A protein surface built from loops and helices, with charged and greasy side chains close together, poses an awkward chemical problem. A binder must cover the nonpolar patches while repaying every polar group that it takes away from water. The target here was a bacterial growth inhibitor, and the binder was an antibody Fv.

Target sequence: MPNTIGSKFGDVVLVPFPFTDQTVSKKRPAVVVSSDAYHRDRPDVIVAAITSRIAKTAVSVGDVLIEDWREAGLVKASLIKPVFTTVEQRLILRKLGALQPTDLVALRTAIQQVIG

Starting Fv: VH: EVQLQQSGPELVQPGASVKISCKTSGYILTIGRMHWVKQSHGKSLEWIGGISTILGIPSYKQSFKDKATLTVDKSSSTAYMELNSLTSEDSAVYYCATNNFLYWGQGTLVTVSA VL: DILLTQSPAILSVSPGERVSFSCRASQSISDLLHWFQQRINGSPRLLIEYASDLASGIPSRFSGSGSGTDFTLTINSVESEDIADYYCQQSYSDLYTFGSGTKLEIK

The two are predicted to dock like this:
Amino acid sequence: MPNTIGSKFGDVVLVPFPFTDQTVSKKRPAVVVSSDAYHRDRPDVIVAAITSRIAKTAVSVGDVLIEDWREAGLVKASLIKPVFTTVEQRLILRKLGALQPTDLVALRTAIQQVIG
Amino acid sequence: EVQLQQSGPELVQPGASVKISCKTSGYILTIGRMHWVKQSHGKSLEWIGGISTILGIPSYKQSFKDKATLTVDKSSSTAYMELNSLTSEDSAVYYCATNNFLYWGQGTLVTVSA
Amino acid sequence: DILLTQSPAILSVSPGERVSFSCRASQSISDLLHWFQQRINGSPRLLIEYASDLASGIPSRFSGSGSGTDFTLTINSVESEDIADYYCQQSYSDLYTFGSGTKLEIK
């Protein structure tokens, strides 16, 4: 099966935060950064955090200002932070959309600059 | 941190063209879209258009489609705005700004003399 | 186009006074309204994003409120460095617009 909820690079998903507390969690947007090969062999995904609080810190290496955030399913202008977390796929609450081509290129480059 | 450095003031004759540069420093890949804004003396800020710094695809406010041309040069991390067929109505300070207008250039004064 | 109407055009106050700036949108824009300061000979500086979220490095005497069509920027105790023009800006539409501006003067 080619698609499951939130299992493709560049998918914009809603995840619970914090992940370790079972009681009450806030929902936060994130982008899938793990590869298709990773998803074929594992029941989880690796995600990068998304924040709408763009003006809270200086933008730096590894940050991605999302150009086409409306088309990606986000309701506010948003930034991808190089904060990576492994999440079981069953914890993904829903898919909001997917990054558009401009932002996909930016994300791939930012990952290479941060991870190597 | 992101810094935007614009080219210096321009004094030009009516009918001429001018090309304003906006050089980014700090990093290229995360700027996203570069926007351009006009501010005539004693008037508010007016969005002209924006350009994807990654794909080089511009978008314009309708009133500026025939006035402004936006380009980027990725190798020099520089965005450009060319204004054509200048009239006194085009005399203003022009700003470049990053996506969400988070970082701004210092402004470029364009004066169209009679 | 979404019109942003700021009032008044000029505010003239004494140091230490509380002042409020009004911005009214021609249609509902949710909380997608942002405030900028522009000092004489300066570039615009982001003060508040999303109606009420104070930007990093902005003094806590600045605050914002509102949603829908009516928005307010407040300085709870004006200082001489606050002499500037103030603009609202909406990001609800990708045809971005700025308000008409309010000039703050200090007596």

All structures, and all gains, losses and ties in binding, were computational estimates, not measurements. Residues are numbered sequentially along each chain, not by an antibody convention. Each mutant was made from, and compared with, the best design so far, called the baseline. The first baseline was the starting Fv, which had no reliable position on the target.

## Mutant 1: an aromatic ring in CDR-L3

Light-chain S93F was a predicted loss for binding. It replaced a small hydroxyl side chain with a large nonpolar ring. The Fv found no dependable pose with either residue, so contacts could not explain the loss, and the serine stayed.

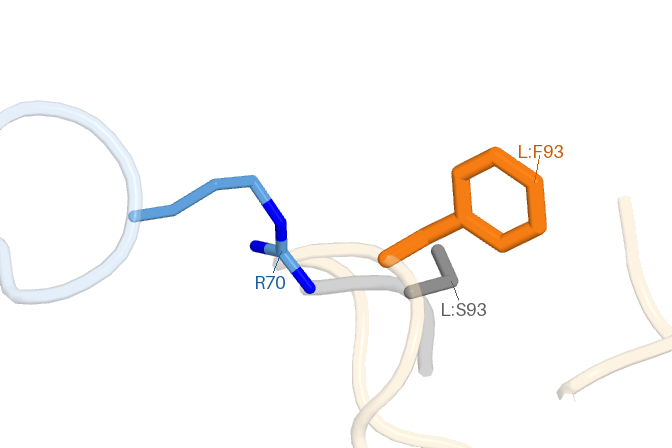
Light-chain S93F is shown near target R70, with the old side chain in gray, the new one in orange and target residues in blue. In every panel, a dashed line is a polar contact in that particular model; the text goes by what most predictions agree on, which may be fewer bonds.

## Mutant 2: an isomer in CDR-H2

With heavy-chain I54L, the baseline was predicted to remain the better binder. Leucine has the size and hydrophobicity of isoleucine but branches farther from the backbone. Both complexes were too uncertain to show whether that difference in shape mattered, and the change was dropped.

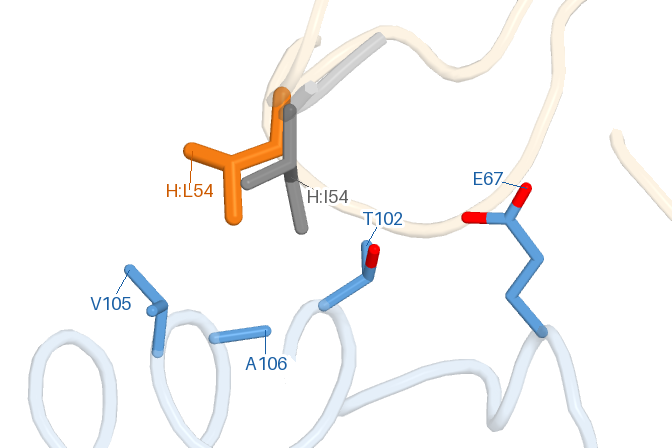
Heavy-chain I54L is shown with target E67, T102, V105 and A106.

## Mutant 3: changes on both chains

Heavy-chain G32N and L55N, together with light-chain Y50K and D53L, gave reason to expect weaker binding. The heavy chain gained amides in CDR-H1 and CDR-H2, while CDR-L2 traded a ring for a positive charge and an acid for a hydrocarbon. Placement on the target remained unresolved, so no single change could be blamed. None was kept.

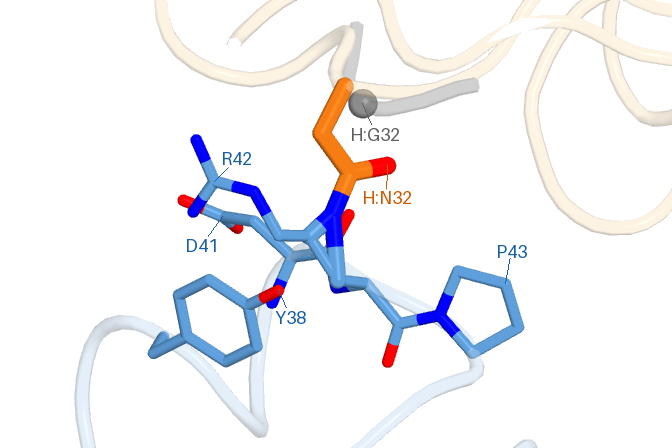
Heavy-chain G32N is shown with target Y38, D41, R42 and P43, the old binder laid onto the new pose.

## Mutant 4: a hydroxyl in CDR-H2

For the binder carrying heavy-chain I57T, association with the target was predicted to be favored over the baseline. The Fv now adopted a credible pose, yet the threonine made no persistent contact with the target, so the interface did not explain the gain. Threonine keeps the branching of isoleucine while being smaller and more polar, which may have suited the loop or its exposure to water. This mutant became the baseline.

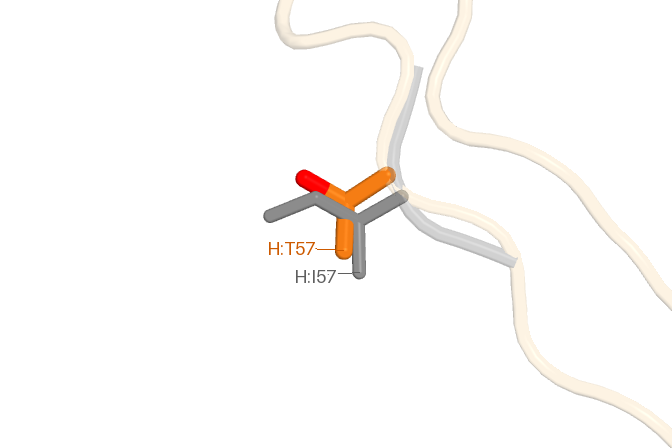
Heavy-chain I57T is shown, with no target residue close enough to be drawn.

## Mutant 5: three similar residues and an arginine

Heavy-chain L29V and Y103F, with light-chain D31E and S93R, had an unfavorable predicted effect on binding. In the baseline, heavy-chain L29 rested against target T109, and heavy-chain Y103 lay against target V59 and hydrogen-bonded to its backbone. Light-chain D31 formed a salt bridge with target K76, while light-chain S93 grazed target R70.

The mutant had no trustworthy pose. A shorter hydrophobe, a missing hydroxyl, a longer acid or an arginine placed beside another arginine could each have contributed. The set was discarded.

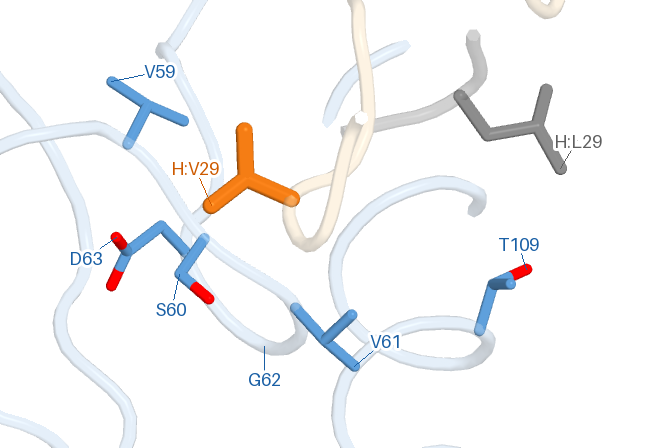
Heavy-chain L29V is shown with target V59 to D63 and T109, the mutant laid onto the earlier design's pose.

## Mutant 6: side-chain size and charge

Here heavy-chain T30I and N99G, with light-chain S30R and D94K, raised predicted binding greatly. In CDR-H1, heavy-chain T30 had shared a backbone hydrogen bond with target L65, and the isoleucine brought nonpolar contact with target V64. In CDR-H3, heavy-chain N99 had bonded to the backbone of target I66, whereas glycine only brushed target I54 and L65.

Light-chain S30 had made no lasting contact, but arginine was long enough to hydrogen-bond to the backbone of target V75. Light-chain D94 had only skimmed target R70; lysine lay along that residue and formed a salt bridge with target E71. Elsewhere, the salt bridge between light-chain D53 and target R53 was lost. Better packing and charge pairing plausibly outweighed the losses, although no change could be credited alone. All four were carried forward.

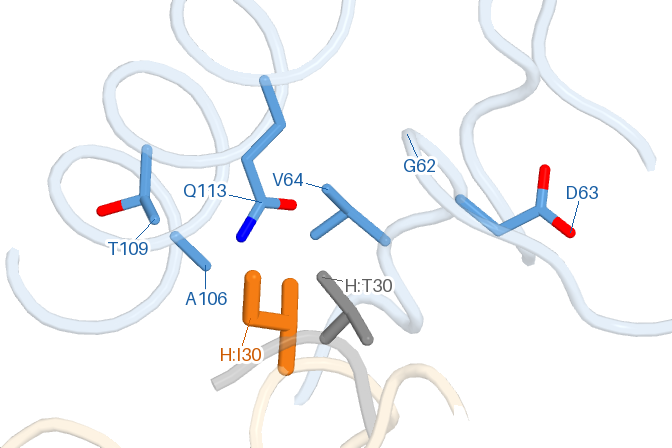
Heavy-chain T30I is shown with target G62, D63, V64, A106, T109 and Q113.

## Mutant 7: an amide in CDR-L2

Light-chain S56Q was predicted to be binding-neutral. Both residues made a backbone-to-backbone hydrogen bond with target A55 and rested against target K56. A bond between main chains needs no particular side chain, which probably explained the tolerance. The baseline stood.

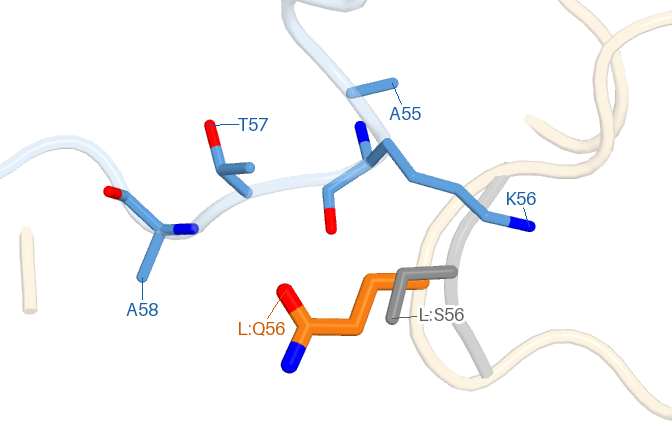
Light-chain S56Q is shown with target A55, K56, T57 and A58.

## Mutant 8: loops and framework together

With heavy-chain I30T, I54L and G99E and light-chain E49H, the baseline was predicted to remain by far the better binder. In that baseline, heavy-chain I30 contacted target V64, heavy-chain I54 sat against the helical target residues V105 and A106, and heavy-chain G99 lay lightly beside target I54 and L65. Light-chain E49, a framework residue, touched target A55 and hydrogen-bonded to its backbone.

The mutant could no longer be placed with confidence. It may have suffered from altered packing, from a charge introduced beside hydrophobic residues, or from losing the framework carboxylate. These causes could not be separated, and nothing was retained.

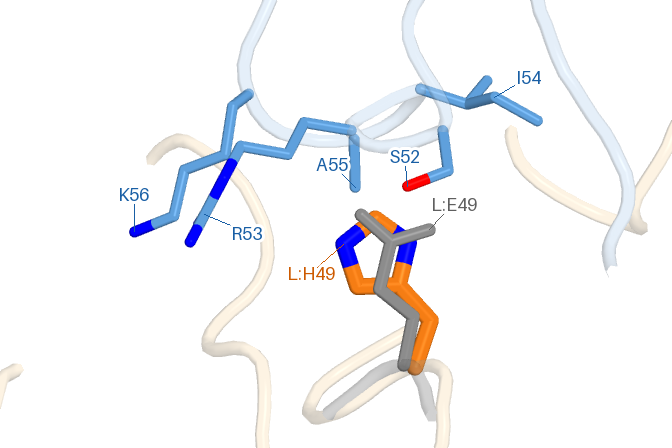
Light-chain E49H is shown with target S52 to K56, the mutant laid onto the earlier design's pose.

## Mutant 9: an amide in CDR-H3

Heavy-chain G99Q gave reason to expect weaker binding. Where glycine had scarcely met the target, glutamine pressed against target L65 and hydrogen-bonded to the backbone of target I66, as the original asparagine had. Neighboring heavy-chain N100 lost its contact with target I54.

The new contacts thus brought no net benefit. The loop may have needed the room or backbone freedom that glycine allows, an inference consistent with the poorer designs that carried asparagine or glutamate here. Glycine stayed.

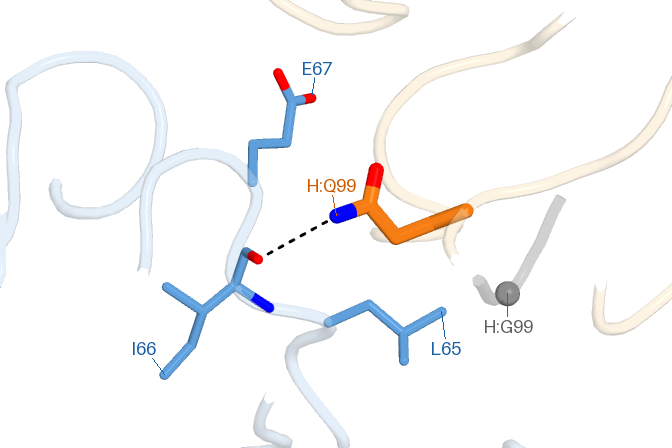
Heavy-chain G99Q is shown with target L65, I66 and E67.

## Mutant 10: an aliphatic side chain in CDR-L3

For the binder carrying light-chain Y92L, predicted association was on par with the baseline. Both residues hydrogen-bonded to target R70 through their own backbone, so the ring appeared dispensable. Light-chain Y50 gained a bond to the backbone of target S52 without shifting the outcome. The change was not adopted.

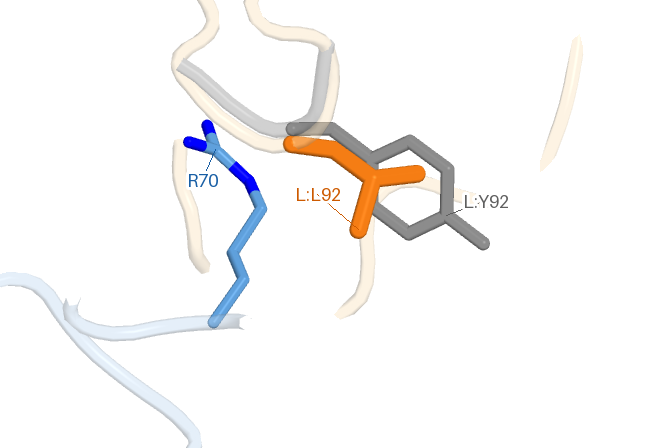
Light-chain Y92L is shown with target R70.

## Mutant 11: an acid in CDR-L3

Light-chain S91D had a favorable predicted effect on binding. Aspartate kept the backbone hydrogen bond that serine had made to target R70. Light-chain Y50 gained a bond to the backbone of target S52, and heavy-chain N100 lost contact with target I54.

Those shifts had also appeared in a neutral and a weaker mutant, respectively, so they explained little. A negative charge near target R70 may have helped electrostatically, although no salt bridge was seen. This mutant became the baseline.

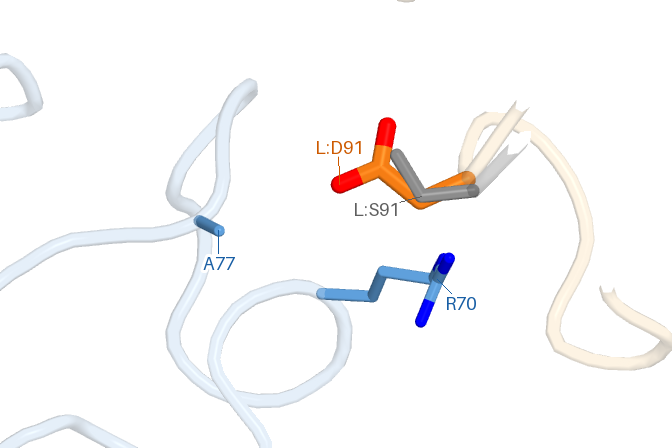
Light-chain S91D is shown with target R70 and A77.

## Mutant 12: a phenyl ring in CDR-L3

Here light-chain Y92F kept predicted binding steady. The backbone hydrogen bond to target R70 survived removal of the hydroxyl, just as it had survived replacement of the ring by leucine. This position seemed to contribute mainly through its main chain. The baseline kept its tyrosine.

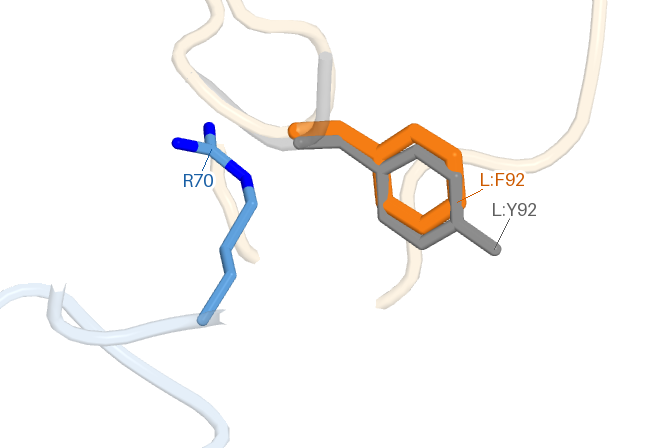
Light-chain Y92F is shown with target R70.

## Mutant 13: polar and nonpolar exchanges

Heavy-chain I31N, S52K and Y103L, with light-chain S56L, were a predicted loss for binding. Heavy-chain I31 had lain against target V59; asparagine instead touched target V64 and bonded to the backbone of target D63. Heavy-chain S52 had hydrogen-bonded to target E67, whereas lysine merely leaned on target T102. Heavy-chain Y103L gave up both packing and a hydrogen bond at target V59. Light-chain S56L preserved the backbone bond to target A55 and extended its contact from target K56 to T57.

Heavy-chain I30 also lost its contacts with target V64, L65 and A106. The damage therefore seemed to lie on the heavy-chain side, perhaps in uncovering target V59, but no change was isolated. All were dropped.

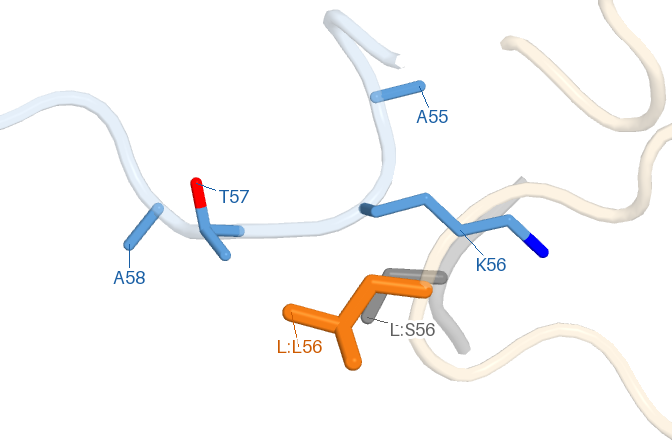
Light-chain S56L is shown with target A55, K56, T57 and A58.

## Mutant 14: CDR-H1 and CDR-H3

With heavy-chain I28T, L29F and N100A, the baseline was predicted to be outperformed as a binder. The backbone of heavy-chain I28 had bonded to target Q113, while threonine only grazed target V61 and Q113. Heavy-chain L29 had contacted target S60 and V61, and the larger phenylalanine settled against target V59 and D63. Heavy-chain N100A left only slight contact with target I54 and L65, much as before.

Heavy-chain I30 let go of target V64 and L65, and heavy-chain I31 of target V59. In exchange, the backbone of heavy-chain R33 bonded to target E67, heavy-chain S52 bonded to target T102, and heavy-chain L55 met target P101. The heavy chain appeared to have reseated, with the new ring covering target V59 and CDR-H2 engaging the helix more fully. The gain belonged to the set, which became the baseline.

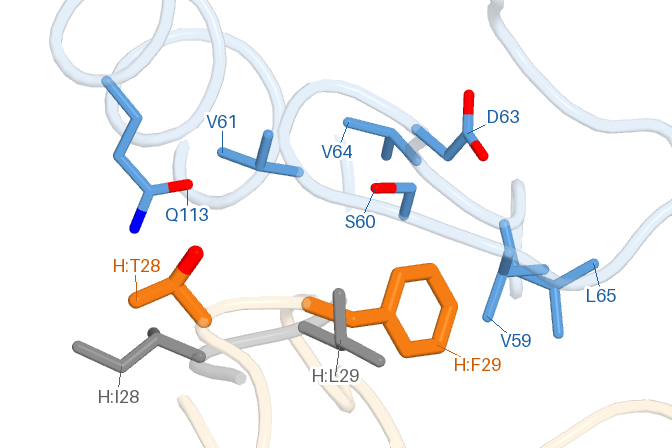
Heavy-chain L29F and I28T are shown with target V59, S60, V61, D63, V64, L65 and Q113.

## Mutant 15: ring or amide in CDR-L2

Light-chain Y50Q gave reason to expect neither stronger nor weaker binding. Tyrosine had lain against target S52 and K76 and bonded to the backbone of target A77. Glutamine still touched target K76 but bonded to the backbone of target S52, while heavy-chain Y103 regained its bond to the backbone of target V59. One polar arrangement apparently substituted for another, and the baseline was unchanged.

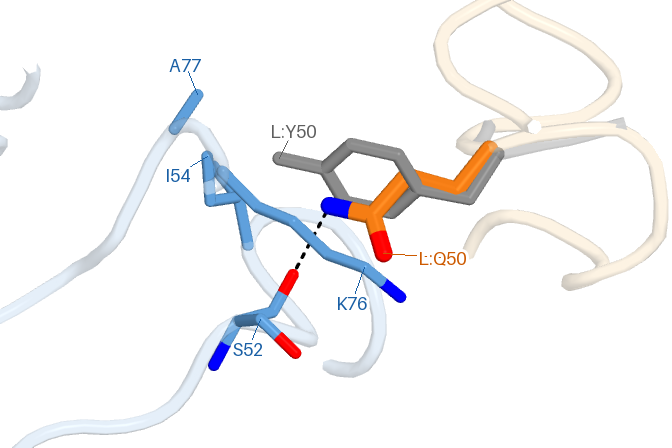
Light-chain Y50Q is shown with target S52, I54, K76 and A77.

## Mutant 16: methyl and methylene groups

For the binder carrying heavy-chain S52T and light-chain D31E, Y92L and S93T, predicted association was strongly disfavored relative to the baseline. The light-chain contacts looked intact: glutamate kept the salt bridge to target K76, and positions 92 and 93 kept their backbone bonds to target R70.

Heavy-chain S52T, however, replaced a hydrogen bond to target T102 with simple contact. Heavy-chain I54 lost its hold on target T102, and heavy-chain F29 left target V59 and D63. Heavy-chain Y27 gained contact with target V61, and heavy-chain Y103 bonded to the backbone of target V59, evidently without compensating. The added methyl at heavy-chain position 52 may have disturbed the fit, but it was never tested alone. The set was rejected.

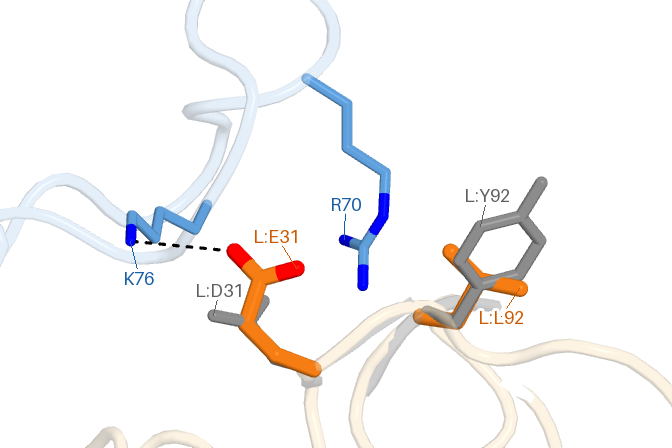
Light-chain Y92L and D31E are shown with target R70 and K76.

## The resulting design

Mutant 14 was the best design overall, with a confidently modelled interface and far better predicted binding than the starting Fv. It carried heavy-chain I28T, L29F, T30I, I57T, N99G and N100A, and light-chain S30R, S91D and D94K.

Final Fv: VH: EVQLQQSGPELVQPGASVKISCKTSGYTFIIGRMHWVKQSHGKSLEWIGGISTILGTPSYKQSFKDKATLTVDKSSSTAYMELNSLTSEDSAVYYCATGAFLYWGQGTLVTVSA VL: DILLTQSPAILSVSPGERVSFSCRASQSIRDLLHWFQQRINGSPRLLIEYASDLASGIPSRFSGSGSGTDFTLTINSVESEDIADYYCQQDYSKLYTFGSGTKLEIK

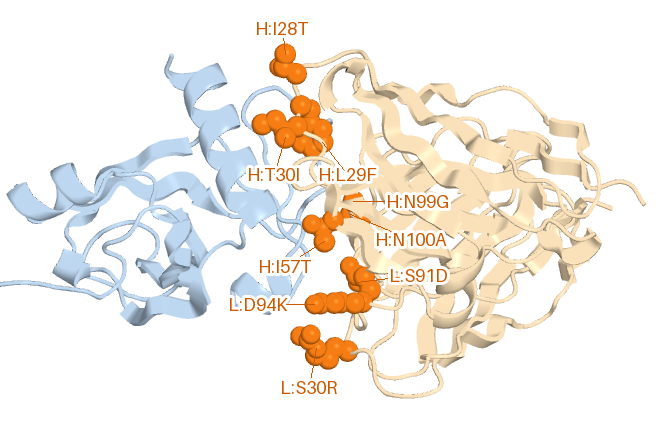
The whole final complex is shown with the target in pale blue, the binder in pale orange and side chains that differ from the start as orange spheres.

## What the target wanted

On the heavy chain, the predictions favored nonpolar cover. Its F29 and Y103 lay against target V59, and its I30, I54 and L55 lined the target helix from P101 to A110. Heavy-chain S52 supplied a small hydroxyl for target T102, and heavy-chain R33 paired with target D68. Small residues suited heavy-chain positions 99 and 100, and threonine was preferred to isoleucine at 57 despite making no steady contact.

On the light chain, the predictions favored complementary charges and backbone hydrogen bonds. Light-chain D31, D53 and K94 paired with target K76, R53 and E71, respectively. Light-chain R30, E49 and Y50 reached exposed target backbone, and the main chain of light-chain positions 91 to 93 held target R70, with an acid preferred at 91. Light-chain positions 50, 56 and 92 tolerated the substitutions tested singly, without gain.

The predictions argued against enlarging heavy-chain G99, even for an extra hydrogen bond. More tentatively, because those changes came in groups, they also argued against enlarging heavy-chain S52, uncovering target V59, or assuming that similar residues were interchangeable at heavy-chain I54 and light-chain D31.